# A minibinder for a DUF4189 domain-containing protein

Our target is a DUF4189 domain-containing protein from Gammaproteobacteria. Its site combines strand residues, including a tryptophan and neighboring tyrosines, with a helical patch bearing another tyrosine and acidic side chains.

Here is the target: MKERFAYLPLLLAVLIQAEARAEGRCPDGYFPIGGGSAGWEGCAPMGPGADGAQEPEPQLETRWGAVATADGALGVAAGQESQESAEQHALAHCQTHSEGKVCKVLIAYYNQCVAVAWGDGGSLWARSPDVYDAEDMALSNCQQKTTNCDIYYSACSYAERIQ

And here is our starting binder, 78 residues long: FDFEDFDFNSEREFNELFRRAQQLFSEIQKRFGLDREEVKKLFRLRRQIRKADPDDPERTRLLEEFIAAIYRVIEREQ

Folding the sequences together gives this model.
């Protein structure tokens, strides 16, 4: 999946290369889901391996997260079974802190991490298998567009083992 | 060949404490509405700790500050 962008022009390749470099890698203790022609579907935790007989293959469920915003407010959700549930929880959480302002979904993600940076001109985000890569990317995205950027939120919603 | 002694218990204890502090931060962020300046400080400290050299004496101070900041939020909200 990552090789599709290896030969792009230098300037565009720098941005695409950074995003492609993060794609498909999982942090220690996690393994990638998918990766064939259907593409990478995020990360799942490795099993405990305490038994020594790891059979059958672990069952996994996709876990969604979302971020919603209003001026000066943030709502979040992670570990949700569907995109709709994650967005609705994030909106509800945002609304409890929005002081009557209208919240809207900023981003949804699954089986990976998100970061949101906030600067003087608004919010920017990134997704990555690794939360610290997501933060670095979100800050970079924010700094390209505005000033006084800081991380406002980051979290992971990796796939869940259900047996 | 030459191996440096690795203080595994000290680094392991640091990493466990940092992991638990991060979990606590996640819980307070879900449960309470934190203002923008508090959130920025907590995420900045977390990032500084993560990027610090394990041999940097400032790393432990940053973790202590991170934990203290989390607990100040908890005490205020109770």
């Amino acid at each position: 999946m990552k090789e599709r962008f290896a030969y792009l022009p230098l300037l565009l390749a720098v941005l695409i290369q950074a995003e492609a470099r993060a794609e498909g890698r999982c942090p220690d203790g996690y393994f990638p889901i998918g990766g064939g022609s259907a593409g990478w579907e995020g990360c799942a935790p490795m099993g405990p391996g305490a038994d020594g007989a790891q059979e059958p293959e672990p069952q996994l469920e996709t876990r969604w997260g979302a971020v919603a915003t209003a001026d000066g407010a943030l709502g979040v959700a992670a570990g949700q079974e569907s995109q709709e549930s994650a967005e609705q929880h994030a909106l509800a959480h945002c609304q409890t802190h929005s002081e009557g302002k209208v919240c809207k979904v900023l981003i949804a993600y699954y089986n990976q991490c998100v970061a949101v940076a906030w600067g003087d001109g608004g919010s920017l985000w990134a997704r990555s298998p690794d939360v610290y890569d997501a933060e670095d990317m979100a800050l970079s995205n924010c700094q390209q567009k505005t000033t006084n950027c800081d991380i406002y939120y980051s979290a992971c919603s990796y796939a869940e083992r259900i047996q | 060949f030459d191996f440096e002694d690795f203080d595994f218990n000290s680094e392991r204890e640091f990493n466990e404490l940092f992991r638990r502090a991060q979990q606590l931060f996640s819980e307070i962020q879900k449960r309470f509405g934190l203002d923008r300046e508090e959130v920025k400080k907590l995420f900045r400290l977390r990032r500084q700790i993560r990027k610090a050299d394990p041999d940097d004496p400032e790393r432990t101070r940053l973790l202590e500050e991170f934990i203290a900041a989390i607990y100040r939020v908890i005490e205020r909200e109770q």

The binder's second helix supplies most of the contacts, lying against the target's W118, the stretch from D150 to S154, and Y132, E135 and D136. Every structure and binding change we discuss is a model's prediction, not an observation. We compare each variant with the incumbent, the best design so far.

## The second helix and the loop before it

We begin with F to Y at position 43, whose predicted effect on binding is an improvement. The binder's phenylalanine rests against target residues I151 through S154. Tyrosine still covers I151, Y152 and Y153, and adds a hydrogen bond to the S154 backbone. Its hydroxyl plausibly anchors a ring that already fits. This variant becomes the incumbent.

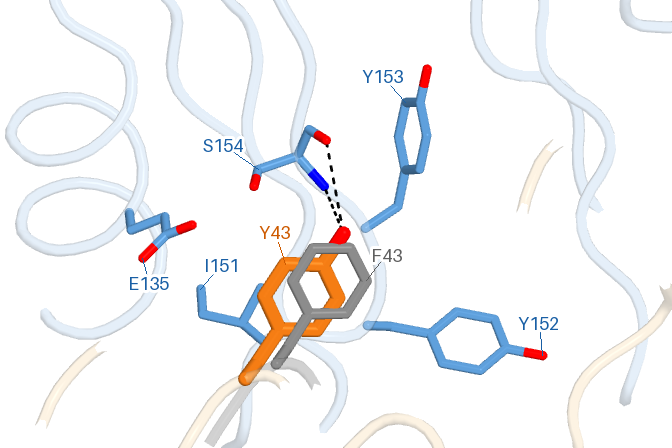
F to Y at position 43 beside target I151 through S154, with the old side chain gray, the new one orange and target residues blue. Dashes in these pictures mark polar contacts in a single prediction; only those that persist from model to model count as bonds in the text.

For D to S at position 35, the model expects binding to hold. Neither side chain at this loop position makes lasting contact with the target, which probably explains the indifference. We keep aspartate.

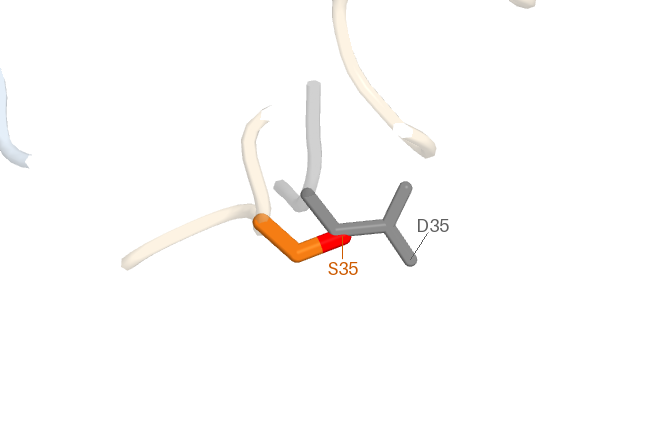
D to S at position 35, with no target residue near enough to draw.

Judged against the incumbent, R to N at position 36 weakens predicted binding. Arginine lies along the target's W118 and Y152 and hydrogen-bonds to the W118 backbone. Asparagine touches and hydrogen-bonds to Y152 but loses W118, apparently lacking the reach. Although the binder's R47 picks up target L139, the variant falls behind, so arginine stays.

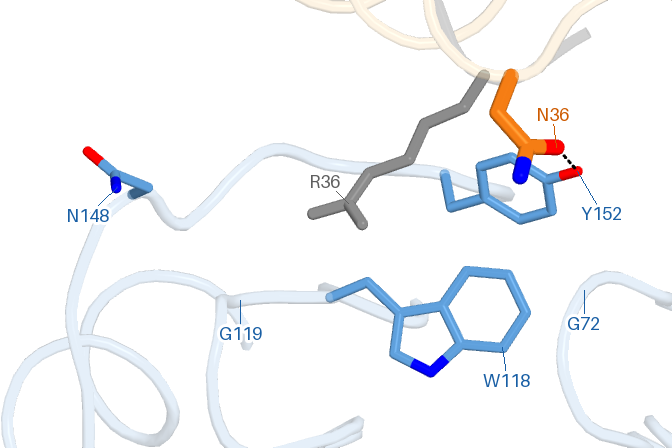
R to N at position 36, near target W118 and Y152.

## The first helix and the tyrosine on the strand

For this binder, Q to L at position 29 is predicted to be neutral. Glutamine leans on the target's Y153, while leucine only grazes Y153 and H93. That suggests the original contact contributes little. We keep glutamine.

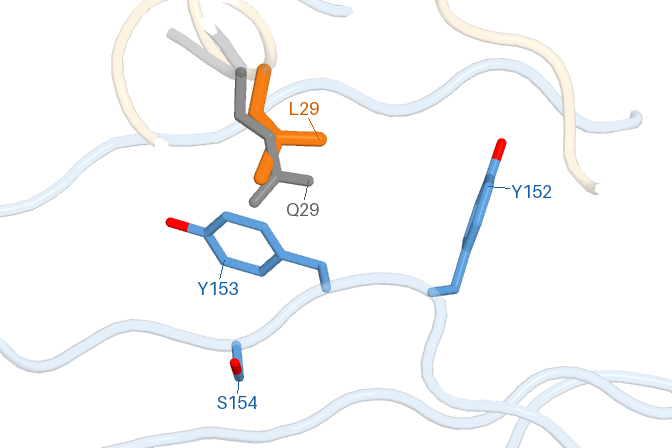
Q to L at position 29, near target Y152, Y153 and S154.

## The face of the second helix

Now consider R to W at position 46, which sharply impairs predicted binding. Arginine touches the target's Y132, forms a salt bridge with E135 and hydrogen-bonds to S154. With tryptophan, the model cannot place the binder reliably, so we have no new contacts to interpret. A bulky, uncharged ring is presumably a poor substitute in this polar spot. Arginine stays.

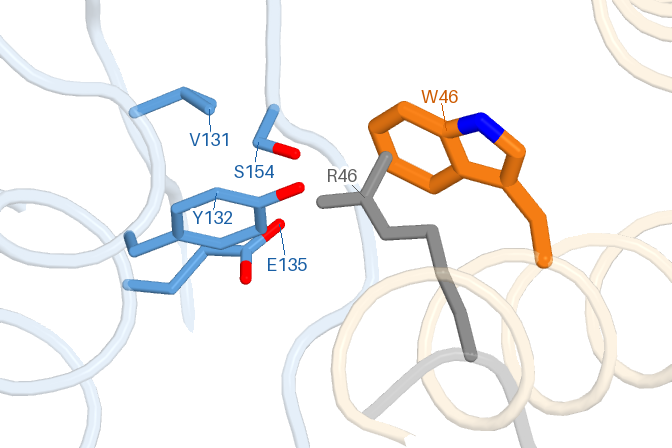
R to W at position 46, near target Y132, E135 and S154.

V to A at position 39: a better binder, by prediction. Both side chains touch the target's Y152, so the contacts do not explain the gain. Perhaps the smaller one lets the helix settle more comfortably against the ring. Alanine joins Y43 in the new incumbent.

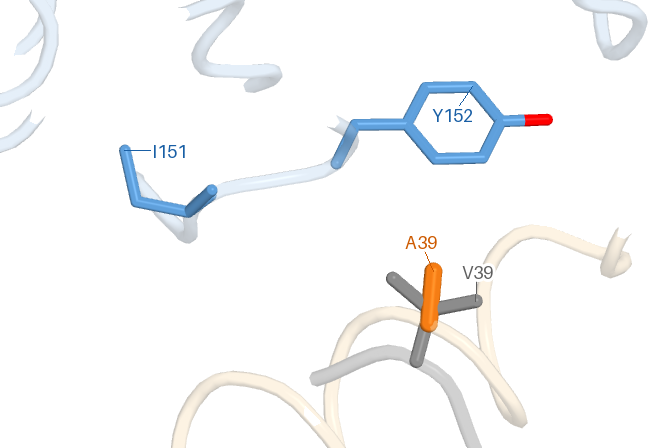
V to A at position 39, beside target I151 and Y152.

The computed effect of Y to F at position 43 is a reduction in binding. Phenylalanine still lies against target I151 through S154, but the backbone hydrogen bond disappears. This reversal supports a role for the hydroxyl, and we keep tyrosine.

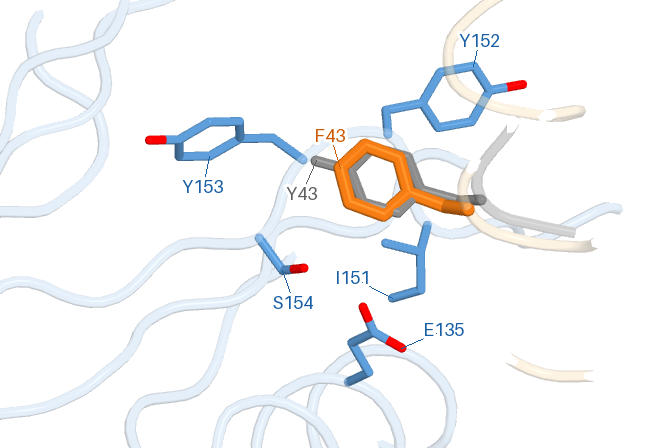
Y to F at position 43, beside target I151 through S154.

## Where each helix meets a tyrosine

For Q to F at position 29, the model expects binding to stay level. The ring retains glutamine's contact with target Y153 and also reaches L74 and V76. Covering more hydrophobic surface evidently does not guarantee a gain, and glutamine stays.

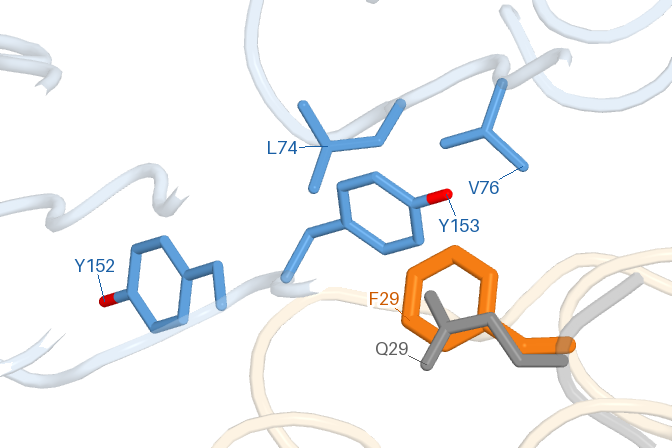
Q to F at position 29, near target L74, V76 and Y153.

Against the incumbent, R to H at position 50 confers improved predicted binding. Both residues rest against the target's Y132. Nearby, the binder's R47 gains contact with target E135, and its K51 forms a salt bridge with D136. A compact ring may suit Y132 while letting these neighbors settle against the acids. We carry histidine forward, with A39 and Y43.

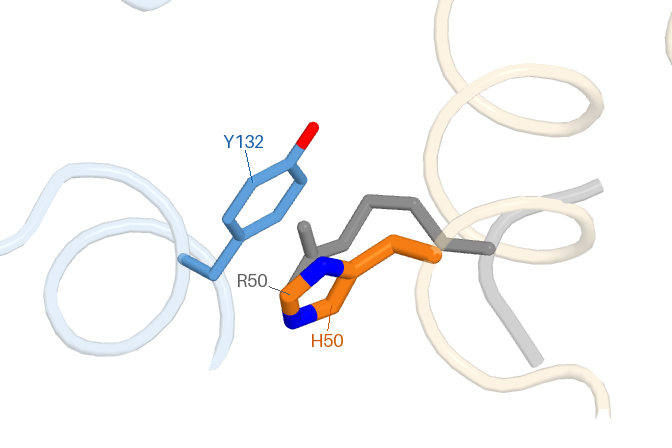
R to H at position 50, beside target Y132.

Q to E at position 22, on the first helix, is neutral in the model. Either side chain hydrogen-bonds to target Y132, so the added charge seems unimportant. The binder's K40 also gains a salt bridge with target D150, without evident benefit. We keep glutamine.

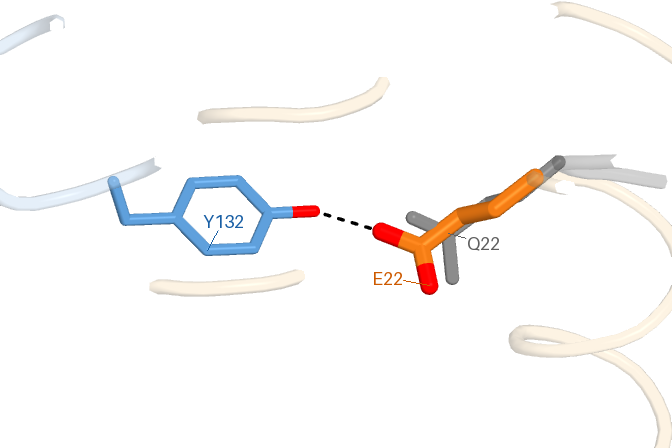
Q to E at position 22, beside target Y132.

## Along the target's strand

Take Y to Q at position 43, which lowers predicted binding. Glutamine keeps the target's I151 and Y152 but loses Y153 and the S154 backbone bond. The binder's R46 also lets go of target Y132 and S154, while its R47 gains I151. Polarity alone seems insufficient, and the tyrosine may help organize its neighbors. It stays.

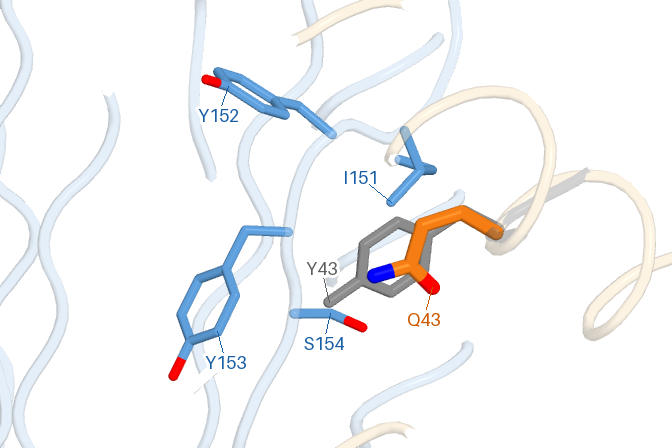
Y to Q at position 43 near target I151 through S154, with the old binder overlaid on the new pose.

Q to F at position 29, now with H50 present: essentially no change in predicted binding. Phenylalanine again adds target L74 and V76 to the Y153 contact, and this time the binder shifts its pose. Glutamine remains.

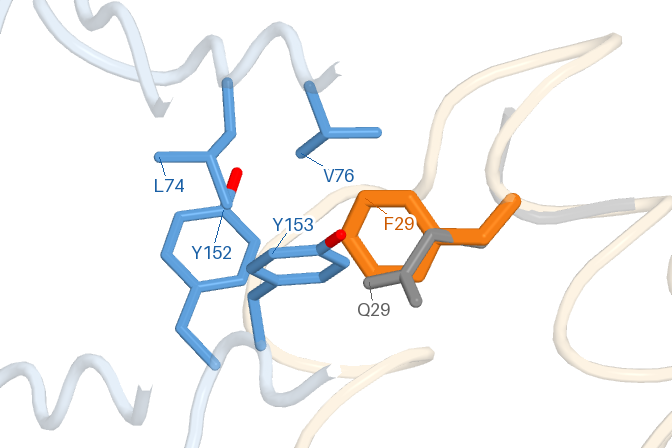
Q to F at position 29 near target L74, V76 and Y153, with the old binder overlaid on the new pose.

The modelled effect of K to R at position 40 is neutral. Lysine touches the target's D150, and arginine adds a salt bridge to it. Such pairs compete with water, which may explain why this one buys nothing clear. We keep lysine.

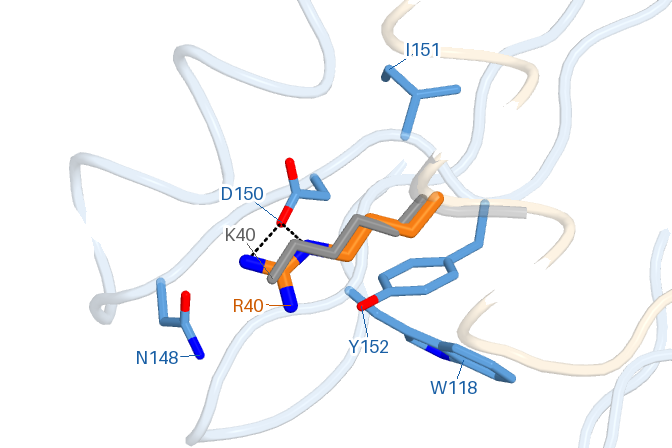
K to R at position 40, near target W118, D150 and Y152.

For A to S at position 39, binding is expected to hold. Serine touches target Y152 just as alanine does. Given the valine result, small size appears to matter more here than hydrophobicity. Alanine stays.

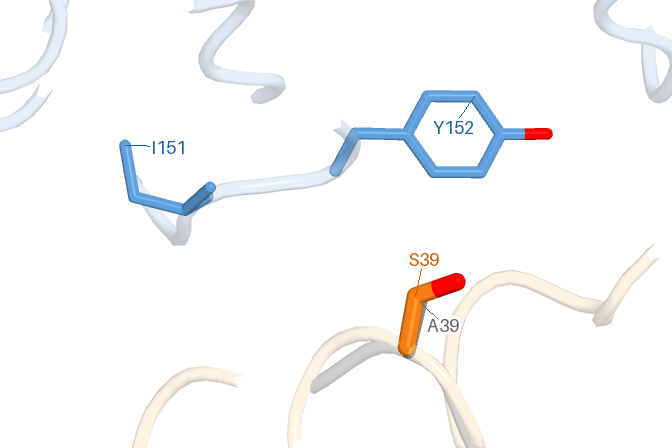
A to S at position 39 beside target I151 and Y152, with the old binder overlaid on the new pose.

## The aromatic contacts of the second helix

Compared with the incumbent, H to Q at position 50 diminishes predicted binding. Glutamine keeps contact with target Y132 and even hydrogen-bonds to it, but the binder's R47 no longer nestles against target E135. That contact is also missing with arginine at position 50, suggesting histidine works partly through its neighbor. We keep histidine.

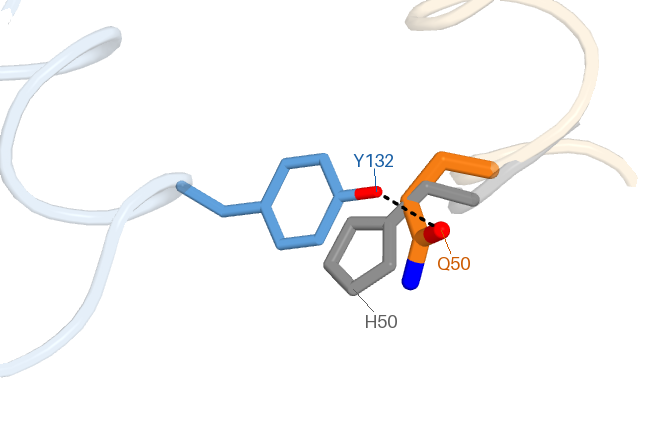
H to Q at position 50, beside target Y132.

For this binder, Y to M at position 43 is predicted to hinder binding. Methionine preserves the contacts with target I151, Y152 and Y153 but, like phenylalanine and glutamine, makes no hydrogen bond to the S154 backbone. Hydrophobic contact alone appears to fall short, so tyrosine stays.

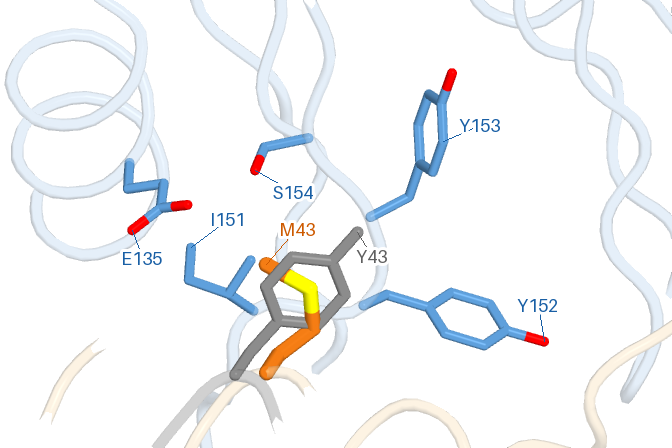
Y to M at position 43, beside target I151 through S154.

## What this target wants

The best design carries F to Y at position 43, V to A at position 39 and R to H at position 50. Its modelled interface is confident, and its predicted binding is far better than at the start.

Here is its sequence: FDFEDFDFNSEREFNELFRRAQQLFSEIQKRFGLDREEAKKLYRLRRQIHKADPDDPERTRLLEEFIAAIYRVIEREQ

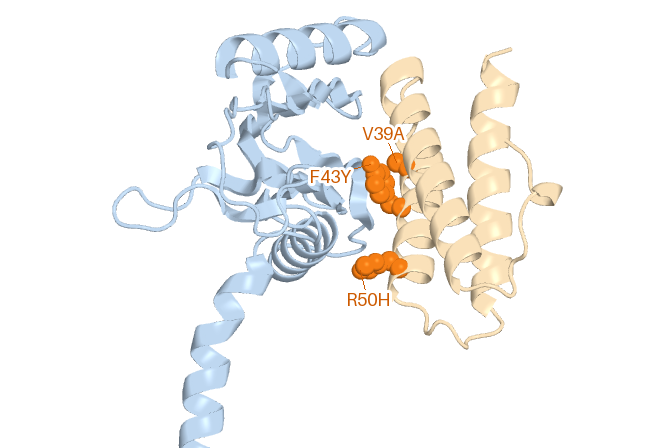
The final complex, with the target pale blue, the binder pale orange and side chains that differ from the start as orange spheres.

The predictions favor an interface carried by the binder's second helix. They prefer tyrosine at position 43, covering the target's strand and bonding to its backbone; a small residue at 39, against Y152; and histidine at 50, against Y132. They favor keeping arginine at 36, reaching W118, and at 46, engaging E135 and S154. The binder's R44, R47 and K51 pair with the target's acids, though no variant tests them directly. Positions 22, 29, 35 and 40 tolerate the edits tried, without gain.

The predictions argue against shortening position 36 to asparagine, enlarging 39 to valine, trading away Y43 or H50, and above all putting tryptophan at 46.